# Designing a minibinder against a dual specificity phosphatase

The target is a dual specificity protein phosphatase, or possibly one domain of it, from Entomobryomorpha.

Target sequence: MYTRRFGTGTTKEDLREIVKEGWCPPRNSYDEVYPGILLGDATTALSVRRLVSEGVTHILNAAMACSDCESKDICGTCVLTKPSYYSHSGIQFKGVQAHDEKRFPIYRNFEESTKFIDDALKKGGIVYVHCQQGISRSATLIIAYLMMKKSMSAKEAVRTVRKRRPIFPNDGFFEQLCDLELRYRNHRVYA

The starting design is a 64-residue helical minibinder: MSRRLRQAKEYAIYFFRRFVGDPEGERLARVNDARELLEVFEELRKNHGLSSSSYERLEDFLER

Modelled complex:
Amino acid sequence: MYTRRFGTGTTKEDLREIVKEGWCPPRNSYDEVYPGILLGDATTALSVRRLVSEGVTHILNAAMACSDCESKDICGTCVLTKPSYYSHSGIQFKGVQAHDEKRFPIYRNFEESTKFIDDALKKGGIVYVHCQQGISRSATLIIAYLMMKKSMSAKEAVRTVRKRRPIFPNDGFFEQLCDLELRYRNHRVYA
Amino acid sequence: MSRRLRQAKEYAIYFFRRFVGDPEGERLARVNDARELLEVFEELRKNHGLSSSSYERLEDFLER
């Protein structure tokens, strides 16, 4: 049978079922999904006072606007923050221009986002990782971090985040997480 | 009044109330049919330039 060419491991359907079970809208603007990692929406990302009061030292904007988004009156998928928005507070900023579309190659951002998160935690900091709603782009980057730096399977990483916040990455992001798992499994065997 | 329709409505209403505004959320709240929910959601999604992934999630909640 041909429908699952990429081996016998985790499928996007497996990950979707984990997130879909008992799903209700997030009750909070953000949630701590792993020690030192906050996952949230744009509301708290835009409140420097709130970020400072929570002890946030690093912020990762997974919905950084491109030039097209900045020229529009309405941009439903981008958050328009830049490093200067946080420079007075001393919060370190990283921007990732990602779209919540199944065909968007978010995997190209996994290494740089994982490094930023890992560096923040190694310094004893707290990192706020967000997109517009805190359910797809930002969630996917955190899941990739847990897989790459904490040796979690895709299922373990998704469960870890979903336990704390009702996330819902798109199907293409699920596929890219499955591909990441396959790559890391093969790498560990041969290293 | 199915469980799937209720969950889909909760998702749709949350998305627009938090992201766009109360009028759009109230319009979705008055819908009690799955086909109409999908139609109204897609109209609002396109009018506000929102990603197609939001519609696909709504379809997923309604999947039989």

The site is mostly loops, including target residues W23, P25, D100, Q133 and F168, with R16 and K20 on a neighboring helix. All structures and binding effects here are computed, not measured. Mutations always refer to the binder, and each variant is built on and compared with the running best, initially the starting design.

## Variant 1

Problem: What do R17K in a loop and F61L in helix 4 do together?

Solution: The modelled interface deteriorates sharply, and no reliable pose emerges. Binder R17 has no steady contact, whereas F61 packs against target W23 and F168, making its replacement the likelier cause.

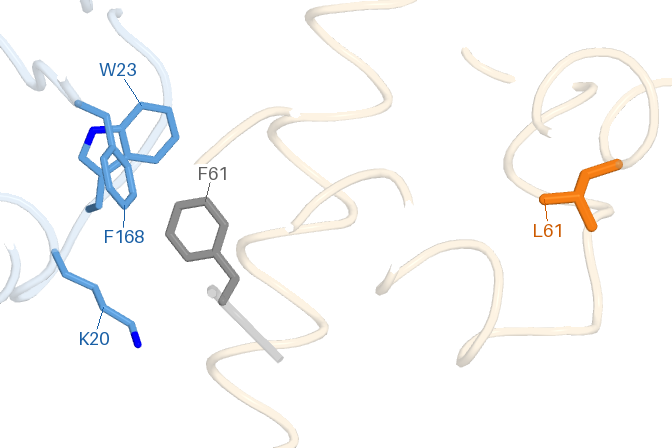
F61L overlaid on the earlier pose near target K20, W23 and F168, with the old side chain gray, the new one orange and target residues blue. Here and below, any dashes link polar atoms that lie close in one sampled model; the discussion ignores those that don't recur across predictions.

## Variant 2

Problem: How does F61L fare with its neighbor D60I?

Solution: This variant ranks far lower and cannot be placed with confidence. Besides removing the ring at 61, it removes the charge that pairs D60 with target R16 and K20. The effects cannot be separated here.

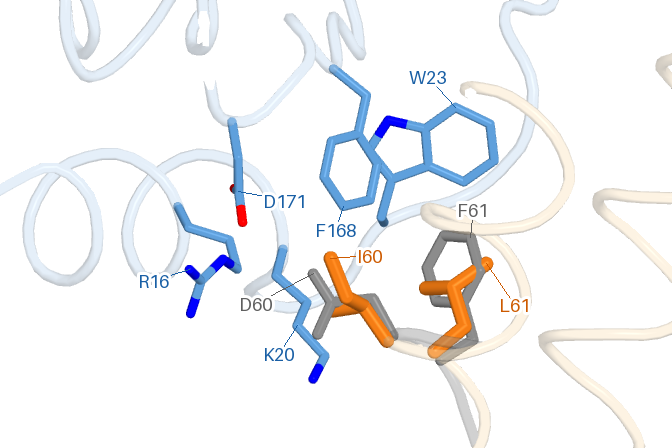
D60I and F61L on the earlier pose, near target R16, K20, W23 and F168.

## Variant 3

Problem: What does F61L do alone?

Solution: It is predicted to be strongly deleterious, again leaving no dependable pose. Leucine is hydrophobic but smaller, and probably cannot replace a flat ring against target W23 and F168. This mutation suffices to explain the preceding losses.

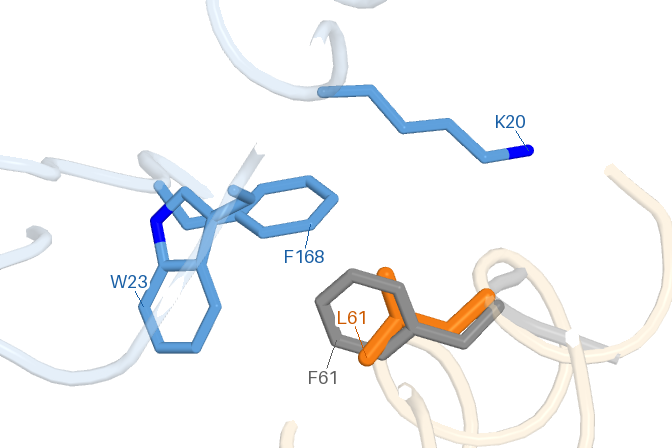
F61L on the earlier pose, near target K20, W23 and F168.

## Variant 4

Problem: What follows from Q7N, E10K and F15A in helix 1, plus E56A in helix 4?

Solution: The design ranks far lower, its placement uncertain. Originally, Q7 hydrogen-bonds to the backbone of target W23, E10 and F15 rest on target P25 and Q133, and E56 pairs with target K102. No single mutation can be blamed.

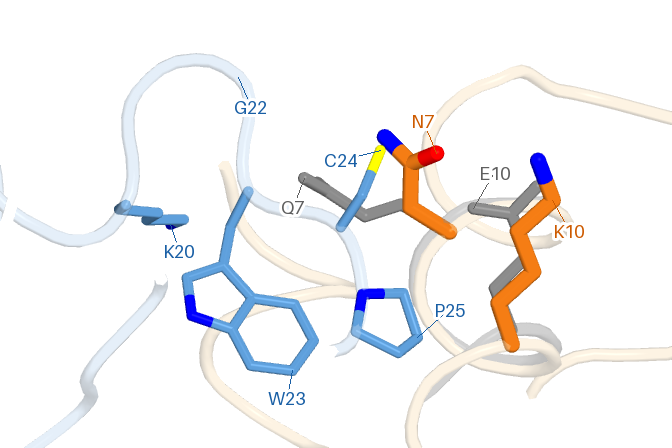
E10K and Q7N on the earlier pose, near target W23 and P25.

## Variant 5

Problem: How do Y14W, R18N, F19H and R57Q affect the design?

Solution: The modelled interface deteriorates severely, with no trustworthy pose. Replacing the arginines removes the charges that pair with target D41 and D100, while tryptophan may fit poorly where Y14 meets target P25 and P26. Their separate effects are unknown.

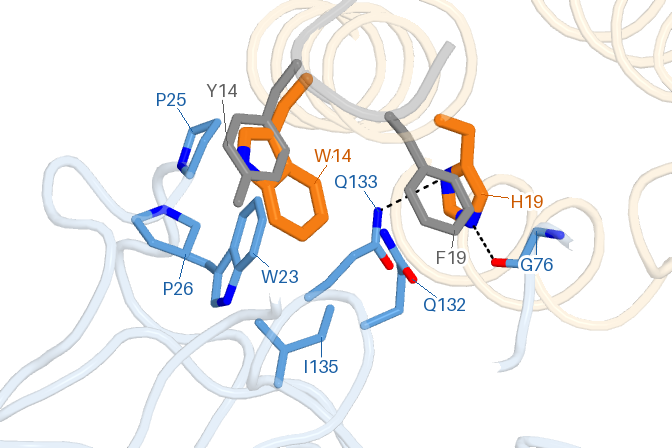
Y14W and F19H near target P25, P26, Q132 and Q133.

## Variant 6

Problem: What happens with H48A in helix 3 and F61Y?

Solution: The pair is predicted to be highly deleterious, and the pose is unresolved. Tyrosine may put an unwelcome hydroxyl beside target W23 and F168. Binder H48 only grazes target I74 and G76, but its loss could also matter.

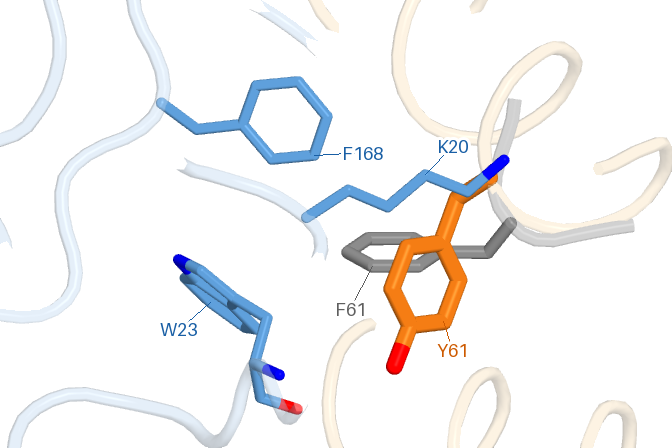
F61Y on the earlier pose, near target K20, W23 and F168.

## Variant 7

Problem: What is the effect of the loop mutation G49E with R57N?

Solution: The variant ranks lower. Binder R57 forms a salt bridge with target D100, hydrogen-bonds to S136 and the F168 backbone, and packs on F168, whereas the shorter asparagine hardly reaches the surface. New contacts, including a salt bridge from E49 to target K72, apparently fail to compensate.

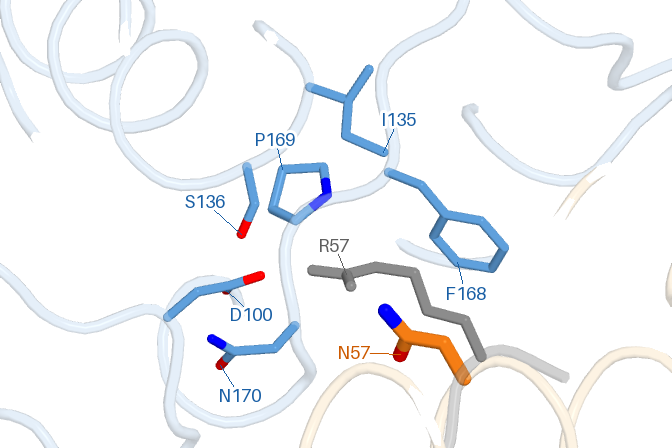
R57N near target D100, S136, F168 and N170.

## Variant 8

Problem: How does R17K combine with D60I?

Solution: The modelled interface improves, and this becomes the running best. Position 17 still makes no steady contact. I60 trades aspartate's salt bridges for packing on target R16 and K20, whose long side chains offer nonpolar surface. That plausibly explains the gain, though D60I is not tested alone.

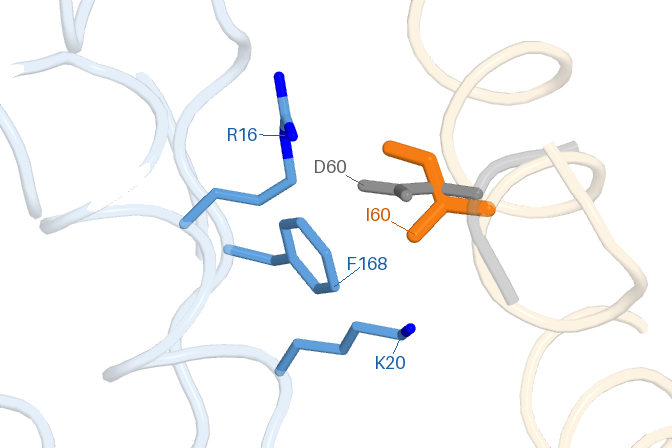
D60I near target R16, K20 and F168.

## Variant 9

Problem: What do Y14Q and F61V do?

Solution: They are predicted to be strongly deleterious. Y14 packs on target P25 and P26 and hydrogen-bonds to Q133, but glutamine holds no steady contact. The pose shifts, and V61 meets target W23 and P25 instead of W23 and F168. Either lost ring could be responsible.

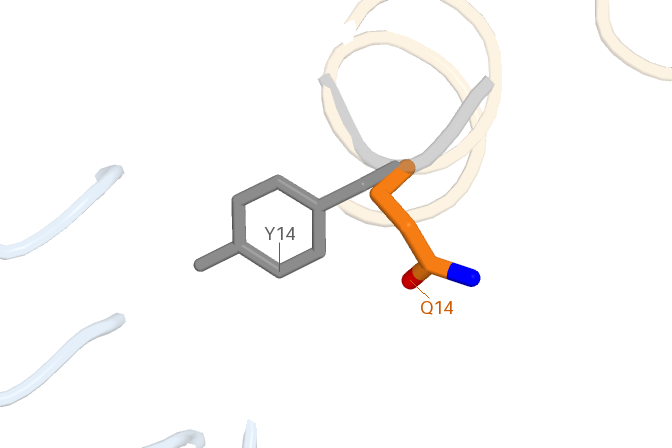
Y14Q, with the old binder overlaid on the new pose.

## Variant 10

Problem: What results from E10D and Y11F in helix 1, with R18F and F19Y in the following loop?

Solution: The variant ranks higher and becomes the running best. D10 and F11 keep the packing on target P25 and W23. F18 gives up a salt bridge with target D41 but lies against D41, Q132 and Q133, while Y19 adds packing on target T77 and a hydrogen bond to Q133. Broader coverage of these loops may help, although the credit cannot be divided.

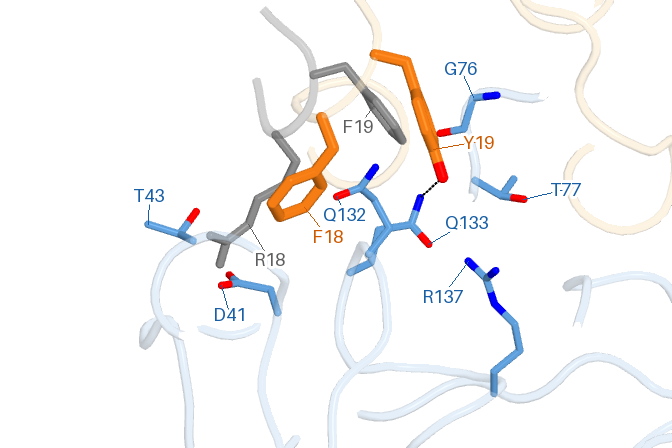
F19Y and R18F near target D41, T77, Q132 and Q133.

## Variant 11

Problem: What does F15M in helix 1 do?

Solution: It is predicted to be beneficial and is carried into the running best. Both residues pack on target Q133 and hydrogen-bond to it through their backbone, so the contacts do not explain the gain. Flexible methionine may simply fit more easily.

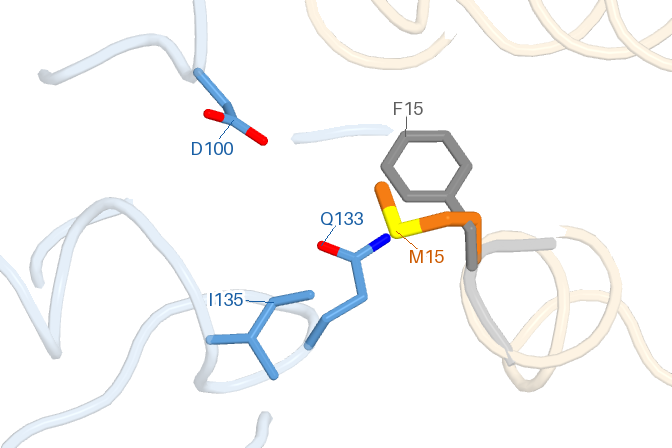
F15M near target D100, Q133 and I135.

## Variant 12

Problem: How does the design respond to F11H and R57V?

Solution: It ranks far lower, with no credible pose. Histidine offers target W23 a more polar ring, and valine lacks the reach and charge to pair with target D100. Either could contribute.

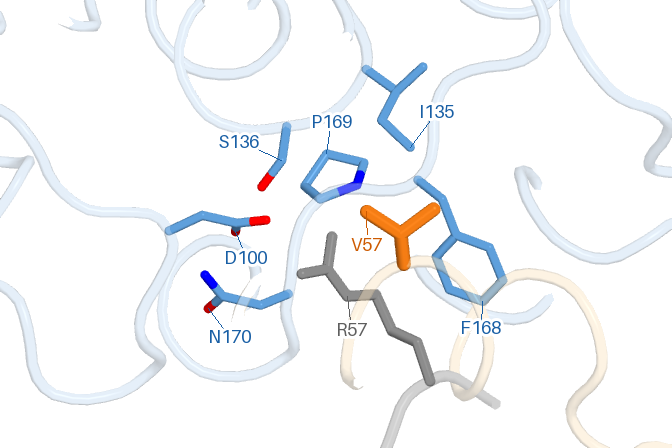
R57V on the earlier pose, near target D100, F168 and N170.

## Variant 13

Problem: What is the effect of G25Q in helix 2?

Solution: The modelled interface deteriorates. Neither residue contacts the target steadily, yet the pose shifts: binder Q7 and F11 leave target W23, and binder R3 approaches the like-charged target R27. An indirect effect on the binder's shape is possible.

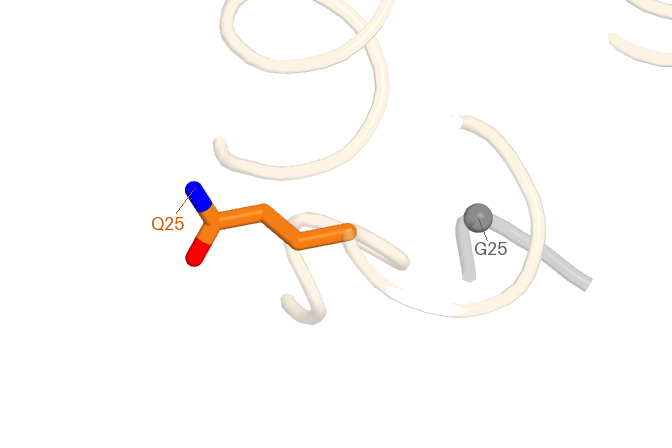
G25Q, with the old binder overlaid on the new pose.

## Variant 14

Problem: What happens when Y14F accompanies F61L?

Solution: The combination is predicted to be severely deleterious, and no pose is convincing. Y14F removes a hydroxyl from a residue that hydrogen-bonds to target R165 and the Q133 backbone. However, F61L alone disrupts the starting design, so this says little about position 14.

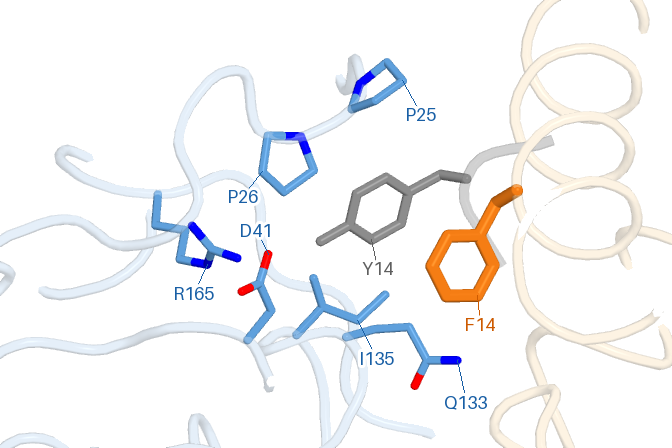
Y14F on the earlier pose, near target P25, P26, Q133 and R165.

## Variant 15

Problem: How does Y14F fare with the loop mutation L50V?

Solution: The variant ranks lower. In a shifted pose, F14 lies against target D41 and Q133, without tyrosine's hydrogen bonds or proline contacts. Position 50 only brushes the target before and after, which points to the missing hydroxyl without proving it responsible.

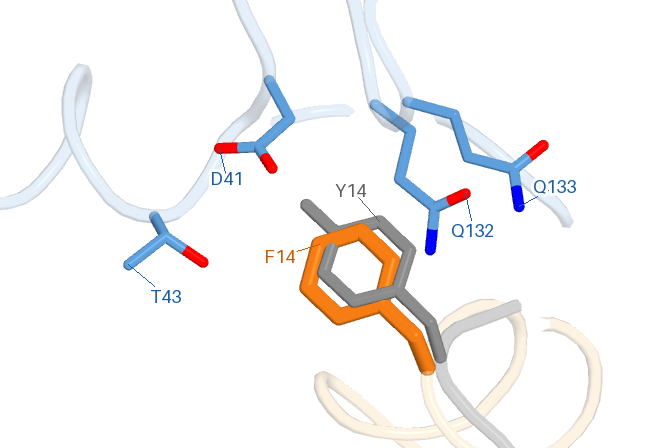
Y14F near target D41, Q132 and Q133, with the old binder overlaid on the new pose.

## Variant 16

Problem: What does H48Y do?

Solution: The modelled interface deteriorates greatly. Histidine skims target G76 and tyrosine skims I74, which hardly explains the loss. The larger ring may displace the binder, since Q7 leaves target W23, and D10 and Y14 leave target P25.

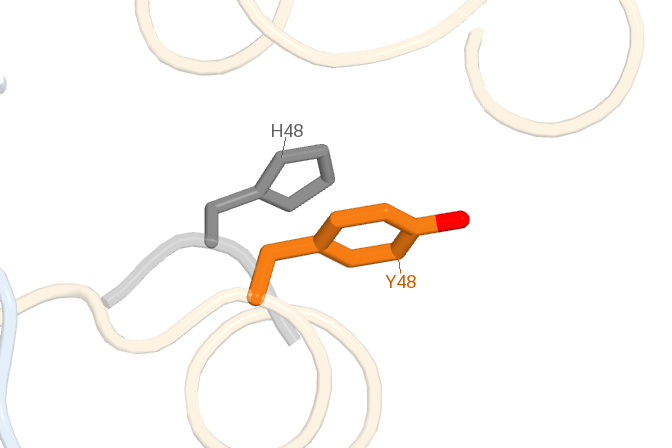
Close-up of H48Y.

## Variant 17

Problem: What do F18Y, E56I, I60L and E63R do together?

Solution: This design ranks far lower, and its pose shifts. Y18 moves from target D41 and Q133 toward A42 and L46, I56 loses the salt bridge to target K102, and L60 no longer packs on target R16. Position 63 stays out of steady contact. The cause is not isolated.

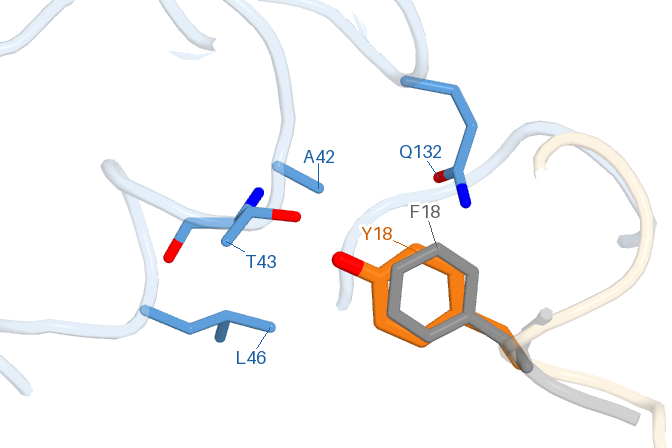
F18Y near target A42, L46 and Q132, with the old binder overlaid on the new pose.

## Variant 18

Problem: What does F61L alone do in the current running best?

Solution: It is again predicted to be strongly deleterious, leaving no reliable pose. F61 here packs on target K20, W23 and F168, and the gains elsewhere evidently cannot make up for its ring.

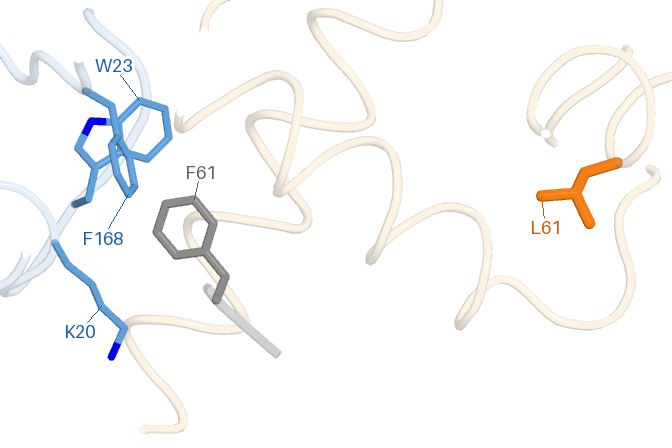
F61L on the earlier pose, near target K20, W23 and F168.

## What the target wants from a binder

The best design is variant 11, which carries E10D, Y11F, F15M, R17K, R18F, F19Y and D60I. It ranks far higher than the start, and its predicted interface is confident.

Final sequence: MSRRLRQAKDFAIYMFKFYVGDPEGERLARVNDARELLEVFEELRKNHGLSSSSYERLEIFLER

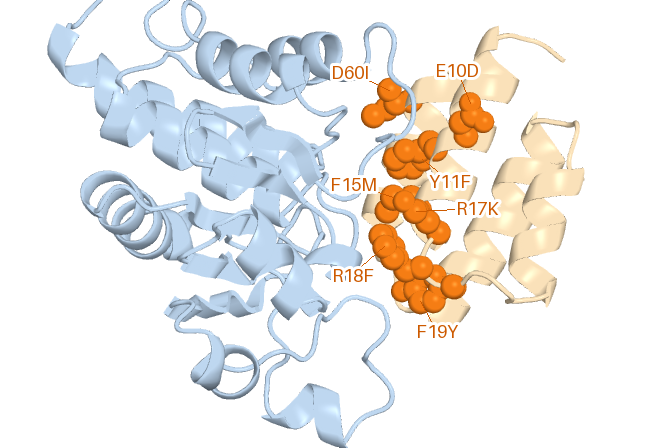
The final complex, with the target pale blue, the binder pale orange and side chains that differ from the start as orange spheres.

The predictions most clearly favor phenylalanine at binder position 61, against target W23 and F168. With less isolated evidence, they favor tyrosine at 14, to pack on the target's prolines and hydrogen-bond to Q133 and R165, and a long, positive arginine at 57 to reach target D100.

Around these, the favored design places F11 and Q7 at target W23, methionine at 15 and aromatic residues at 18 and 19 along the target loops near Q133, isoleucine at 60 against target R16 and K20, and E56 opposite target K102. Of these choices, only M15 is tested alone.

The predictions argue against shrinking 61 or 57, replacing Y14, or introducing Q25 or Y48, which shift the pose despite making little or no contact. Salt bridges need not all be preserved: those at 18 and 60 give way to packing in variants that rank higher.